The target is bacterial S-adenosylmethionine decarboxylase proenzyme.

Target sequence: MNKPLGRHILCEAYGCNPEVLTSRALVEAVMVDAALQAGAEIREVAFHQFSPQGVSGVVVISESHLAIHTWPEYGYAAIDVFTCGDRVDPWDACQRLLTEFGATHSTTTEIERGKFEHQPQPREQEVANPA

Starting nanobody, numbered sequentially along its chain: QVQLQESGGGLVQPGGSLRLSCAASGFTSGTFIMSWVRQAPGEGREWVSSIFLGSGFTYYDDSVKGRFTIARDNVKNTLYLLMDSLKSDDTAVYYCTTLINDEEEGRARLVWGQGTQVTVSS

The predicted pose of the binder on its target:
Amino acid sequence: MNKPLGRHILCEAYGCNPEVLTSRALVEAVMVDAALQAGAEIREVAFHQFSPQGVSGVVVISESHLAIHTWPEYGYAAIDVFTCGDRVDPWDACQRLLTEFGATHSTTTEIERGKFEHQPQPREQEVANPA
Amino acid sequence: QVQLQESGGGLVQPGGSLRLSCAASGFTSGTFIMSWVRQAPGEGREWVSSIFLGSGFTYYDDSVKGRFTIARDNVKNTLYLLMDSLKSDDTAVYYCTTLINDEEEGRARLVWGQGTQVTVSS
Repeated sequence: MNKPLGRHILCEAYGCNPEVLTSRALVEAVMVDAALQAGAEIREVAFHQFSPQGVSGVVVISESHLAIHTWPEYGYAAIDVFTCGDRVDPWDACQRLLTEFGATHSTTTEIERGKFEHQPQPREQEVANPA
Repeated sequence: QVQLQESGGGLVQPGGSLRLSCAASGFTSGTFIMSWVRQAPGEGREWVSSIFLGSGFTYYDDSVKGRFTIARDNVKNTLYLLMDSLKSDDTAVYYCTTLINDEEEGRARLVWGQGTQVTVSS
């Protein structure tokens, strides 16, 4: 079986609520809730509020992590959801975050991590066109 | 529309206890989190504690952890903040707030109550 070790969702969240994105407490709370609602077990959290604005942080879960950096001045957040195993659906977590931050649109990319192949593989494997 | 009304503030001695209440009405399917936020005179707003309605997760600021407890009574649709071991620097107006989806804006918005005064004075 040539299953990757992890799935990494990179999410560009646009049109987010600036009042939410500037609050460390709200960003942390939303990130933690999205992880819990996606079925994750939380191990650690670390969030930092920058001057004059912006929040960066990580939620460490049993199956890897979620991370974020916000730019309230642009209504934009850069979100990472990295999961291993099958317990947590990183797309579900990302979608919850987009909703709670009030994003008006987003772009997402899924990257497979830890892929070990018996066949030659490696380049920009298309994120295949699944069903 | 979501409406929030706080009560239960007052004057207490250091080391004392209070229970704040927030009566909530008009909830929509988009309400995820309820929070207590405090503001002392001349200072910014400080998030004290939050509870998520779906997951039940509770969040506490480090300054109140172990002293304050957030709770919700689903029957009465009321949010509580149980405050123990109160200190003078807990003196503030305490607000109840919730995050809702604003369909017209297509983004989340905060709804605030009017606040209740807590004064800790010897």

All structures and outcomes here are a model's predictions, plausible but untested by experiment.

## Design 1

What does L110F, in the binder's CDR3, do?

Result: Predicted binding is weaker, so the starting design remains the running best. Leu110 rests against the target's Glu19 and Leu26, whereas the phenylalanine variant cannot be placed reliably. The rigid ring may fit this spot less well.

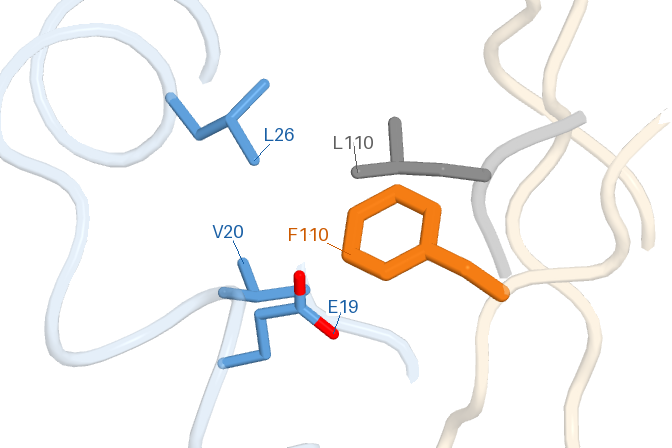
L110F beside target Glu19, Val20 and Leu26, with the old side chain gray, the new one orange and target residues blue. In every panel, a dashed line is a polar contact in that particular model; a bond that most other predictions lack is treated as absent in the text.

## Design 2

How does F52Y, in CDR2, fare?

Result: It makes predicted binding much weaker and is dropped. Phe52 lies on a target helix at Ala29, Val30 and Asp33, and with tyrosine no dependable pose emerges. The added hydroxyl probably lacks room or a hydrogen-bond partner on this partly nonpolar patch.

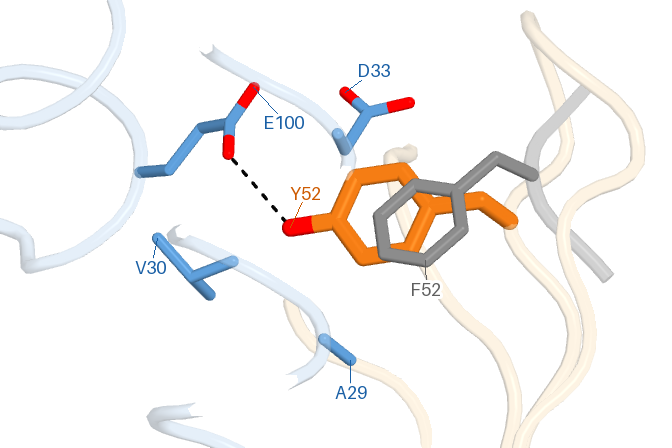
F52Y with target Ala29, Val30, Asp33 and Glu100.

## Design 3

What happens with R107L + L110Y, both in CDR3?

Result: Predicted binding is far weaker, and neither edit is kept. Arg107 only grazes the target around Asn17 and Gly102, while Leu110 meets target Glu19 and Leu26. The variant's placement is uncertain. A ring at binder position 110 is again a suspect, though losing the arginine could also matter.

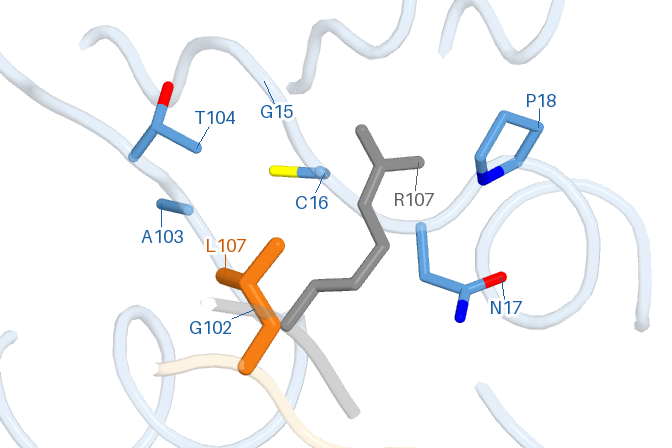
R107L laid onto the earlier pose, near target Gly15 to Pro18 and Gly102 to Thr104.

## Design 4

What comes of F32H + F57I, in CDR1 and CDR2?

Result: The pair gives much weaker predicted binding and is discarded. Phe32 contacts target Thr99 and Glu100, and Phe57 covers target Val32 and Leu36. The variant has no convincing pose. Histidine is more polar and isoleucine lacks a broad, flat face, so either could disrupt packing.

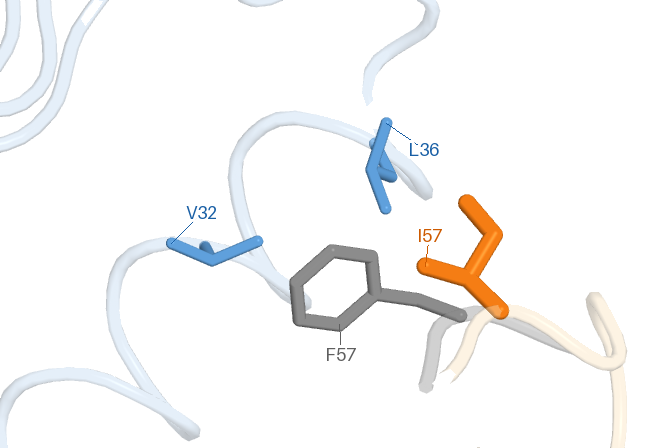
F57I laid onto the earlier pose, beside target Val32 and Leu36.

## Design 5

What is the effect of Y59W + A108Q, in CDR2 and CDR3?

Result: Predicted binding is much stronger, and this becomes the running best. Tyr59 hydrogen-bonds to target Arg24 and touches Ala25 and Glu28; Trp59 gives up that bond and lies on target Ala25 and Ala29. Gln108 retains alanine's backbone hydrogen bond to target Asn17 and adds contact with Gly102. Its longer reach may help, but this comparison cannot separate the two edits.

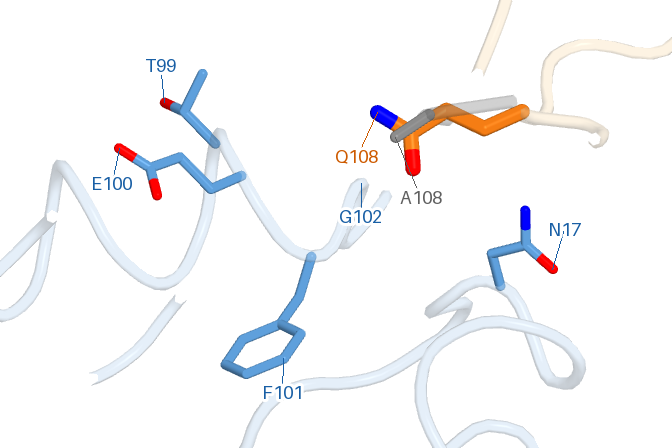
A108Q with target Asn17 and Thr99 to Gly102.

## Design 6

How does the binder respond to F52I + F57Y in CDR2?

Result: Its predicted binding is weaker, so both phenylalanines stay. Ile52 keeps target Asp33 but trades Ala29 and Val30 for Val32. Tyr57 holds target Val32 and Leu36 but loses Asp33. The pose shifts, bringing binder Phe32 onto the patch that Phe52 had covered. Binder Ser55 also loses target Asp33 and Gln37, and binder Trp47 leaves target Leu26, suggesting a cost spread across the interface.

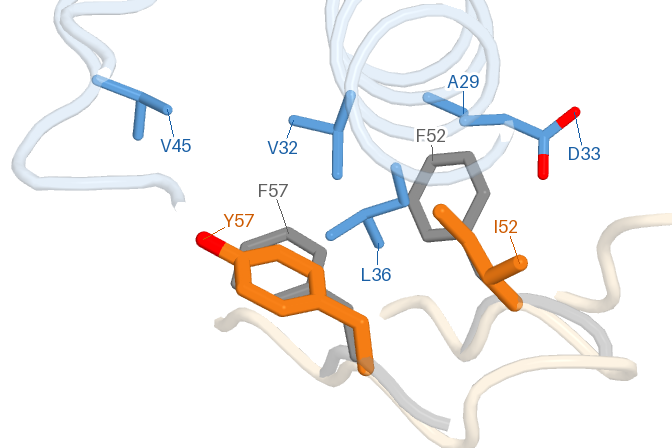
F52I + F57Y near target Ala29, Val32, Asp33 and Leu36, with the old binder laid onto the new pose.

## Design 7

What does Q108A + R109V do in CDR3?

Result: Weaker predicted binding leaves the running best unchanged. Ala108 still touches target Gly102, but the backbone hydrogen bond to Asn17 disappears. Binder residue 109 only brushes target Asn17 in either form. New contacts elsewhere, including a salt bridge from binder Arg45 to target Glu19, apparently do not compensate.

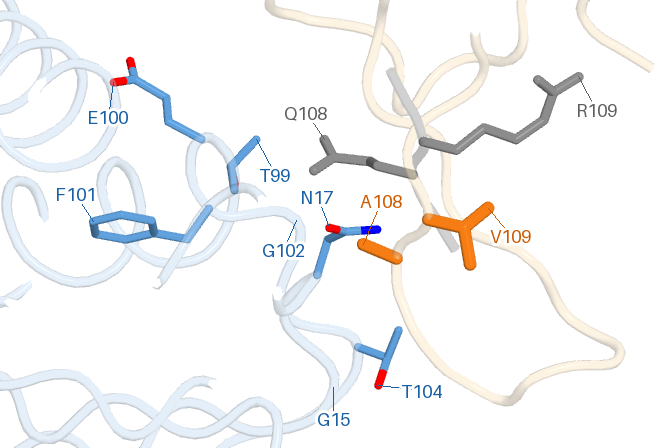
Q108A + R109V near target Asn17, Glu100 and Gly102.

## Design 8

What about Q108S alone?

Result: Predicted binding becomes far weaker, and Gln108 stays. Glutamine spans the target's loop residues Asn17 and Gly102, while serine yields no trustworthy pose. Shortening may contribute, but alanine is also short and supports a pose, so length is not the whole explanation.

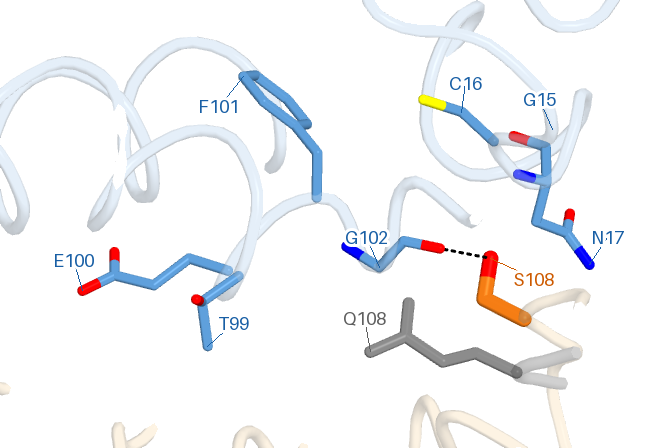
Q108S with target Gly15 to Asn17 and Thr99 to Gly102.

## Design 9

What follows from S55G in CDR2?

Result: This edit weakens predicted binding and is set aside. Ser55 hydrogen-bonds to target Asp33 and sits against Gln37, whereas glycine keeps only a faint contact with Gln37. The likely cost is a hydroxyl well suited to the target's carboxylate, perhaps along with a looser loop.

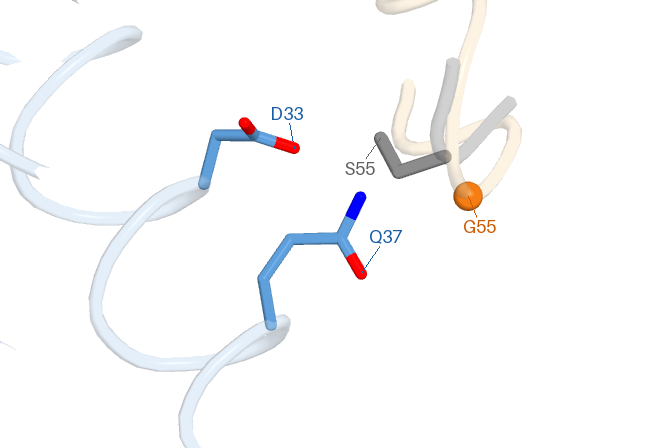
S55G beside target Asp33 and Gln37.

## Design 10

How does F57L + R109K, in CDR2 and CDR3, turn out?

Result: Binding is predicted to be much weaker, so neither edit carries forward. Phe57 stretches across target Val32, Asp33 and Leu36, while Arg109 hardly reaches target Asn17. The variant cannot be positioned with confidence. Since lysine preserves the charge at a marginal contact, the missing ring is the likelier cause, though it is not isolated.

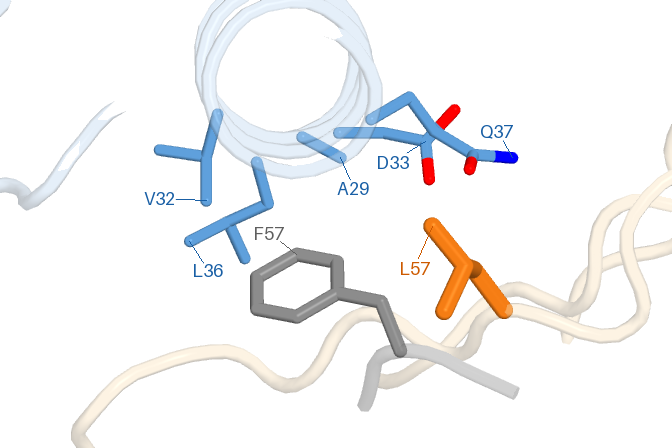
F57L with target Ala29, Val32, Asp33, Leu36 and Gln37.

## Design 11

What happens with F52I + L99F, in CDR2 and CDR3?

Result: The running best stands, as predicted binding is far weaker. Phe52 loses the ring that covers target Ala29, Val30 and Asp33, and Leu99, against target Val20, gains bulk. Either change could spoil the fit, and there is no reliable pose to tell them apart.

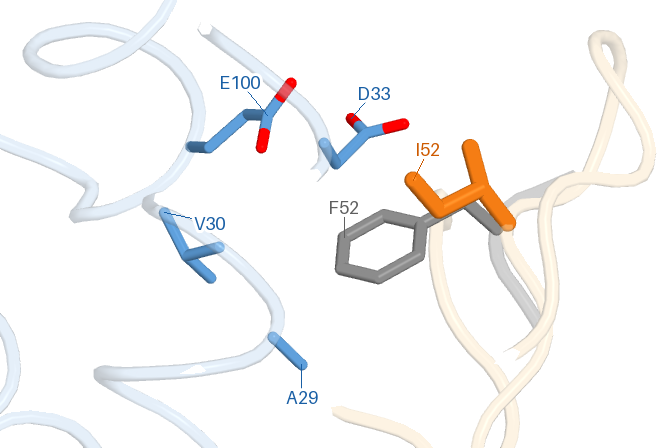
F52I laid onto the earlier pose, near target Ala29, Val30, Asp33 and Glu100.

## Design 12

What does I33L, in CDR1, do?

Result: Predicted binding is stronger, and the edit joins the running best. Both side chains only skim target Leu26, so direct contact does not explain the gain. Binder framework residue Trp47 acquires a hydrogen bond to target Ser23, possibly because the altered branching lets nearby residues settle differently.

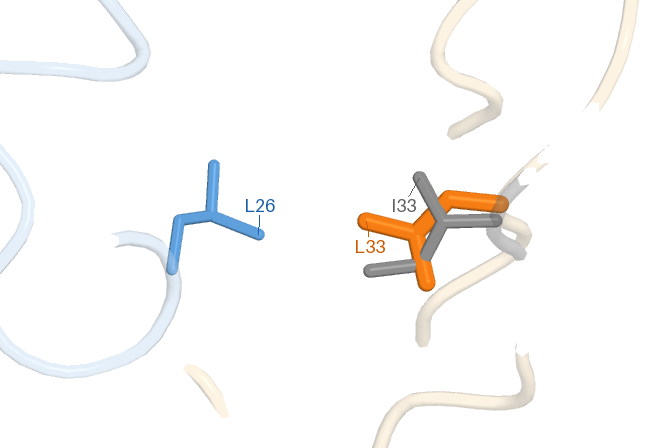
I33L beside target Leu26.

## Design 13

How does F32L + W59Y, in CDR1 and CDR2, fare?

Result: Together they give stronger predicted binding, and both are kept. Leu32 maintains phenylalanine's contact with target Glu100. Tyr59 holds target Ala25 and Ala29 as tryptophan did, while recovering Glu28 and the hydrogen bond to Arg24. Binder Leu33 now settles against target Leu26, and binder Asn101 hydrogen-bonds to the backbone of target Thr99. Tyrosine's ring and hydroxyl seem suited to this mixed surface, but the gain belongs to the pair.

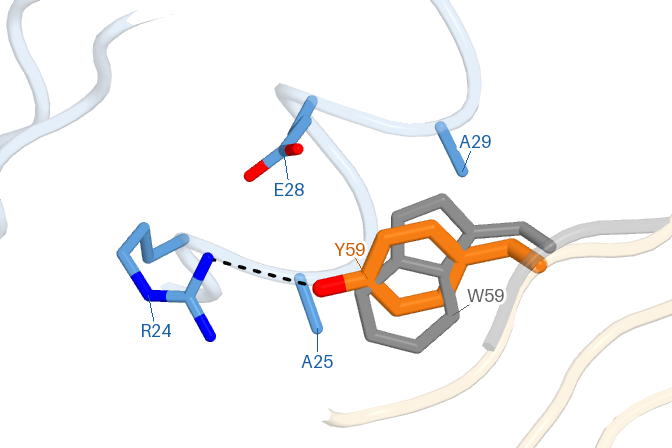
W59Y with target Arg24, Ala25, Glu28 and Ala29.

## Design 14

What is the effect of Y59N + N101Y, in CDR2 and CDR3?

Result: Predicted binding is much weaker, and the pair is dropped. The binder adopts a different pose. Asn59 loses tyrosine's contacts, including the bond to target Arg24, and only grazes target Gln37 and Glu100. Tyr101 loses asparagine's bond to target Thr99 and finds no lasting partner. Losing both anchors may explain the move.

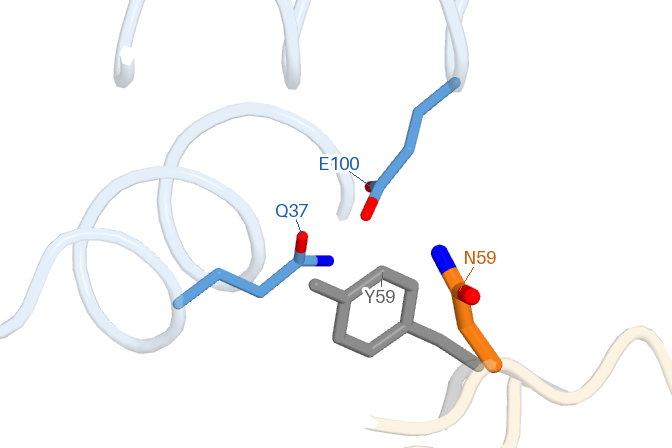
Y59N near target Gln37 and Glu100, with the old binder laid onto the new pose.

## Design 15

What does F57Y, in CDR2, do alone?

Result: Predicted binding is essentially unchanged, and Phe57 stays. Tyrosine covers the same target residues, Val32, Asp33 and Leu36, and adds Ala29. The hydroxyl appears tolerated here, which points toward F52I as the trouble in design 6, although the background differs.

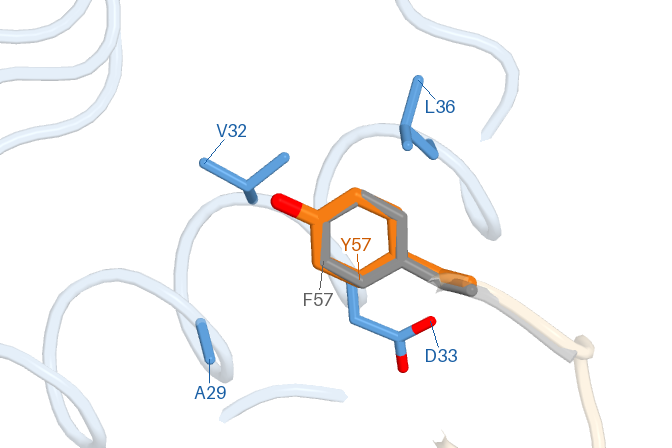
F57Y with target Ala29, Val32, Asp33 and Leu36.

## The overall best

Design 13 is the best, carrying F32L + I33L + A108Q, with much stronger predicted binding than the start.

Final sequence: QVQLQESGGGLVQPGGSLRLSCAASGFTSGTLLMSWVRQAPGEGREWVSSIFLGSGFTYYDDSVKGRFTIARDNVKNTLYLLMDSLKSDDTAVYYCTTLINDEEEGRQRLVWGQGTQVTVSS

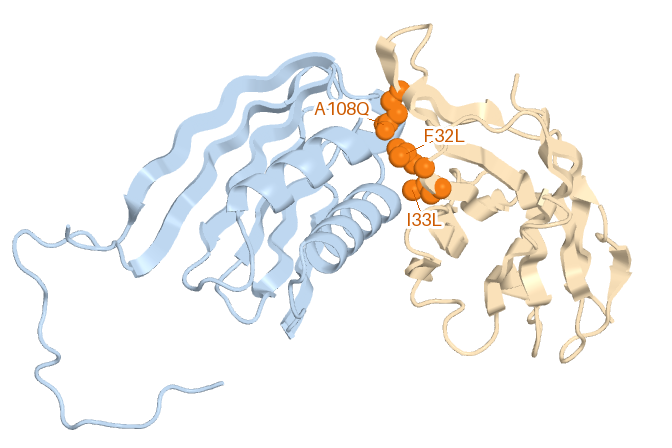
The final complex, with the target pale blue, the binder pale orange and side chains that differ from the start as orange spheres.

## What does this target want from a binder?

The predictions favor CDR2 aromatics along the target helix from Arg24 to Gln37: phenylalanine at binder position 52, phenylalanine or tyrosine at 57, and probably tyrosine at 59. Polar contacts accompany them, with binder Ser55 bonding to target Asp33, binder Trp47 to target Ser23, and binder Asp61 forming a salt bridge with target Arg24.

In CDR3 they favor Gln108, linking target Asn17, Gly102 and the Glu100 backbone, alongside Asn101 at the target's Thr99 backbone. Leucines at binder positions 32, 33, 99 and 110 complete the packing.

The predictions argue against tyrosine at binder position 52, glycine at 55, serine at 108 and rings at 110. Aliphatic replacements at 52 or 57 also look unfavorable, though that evidence comes only from paired edits.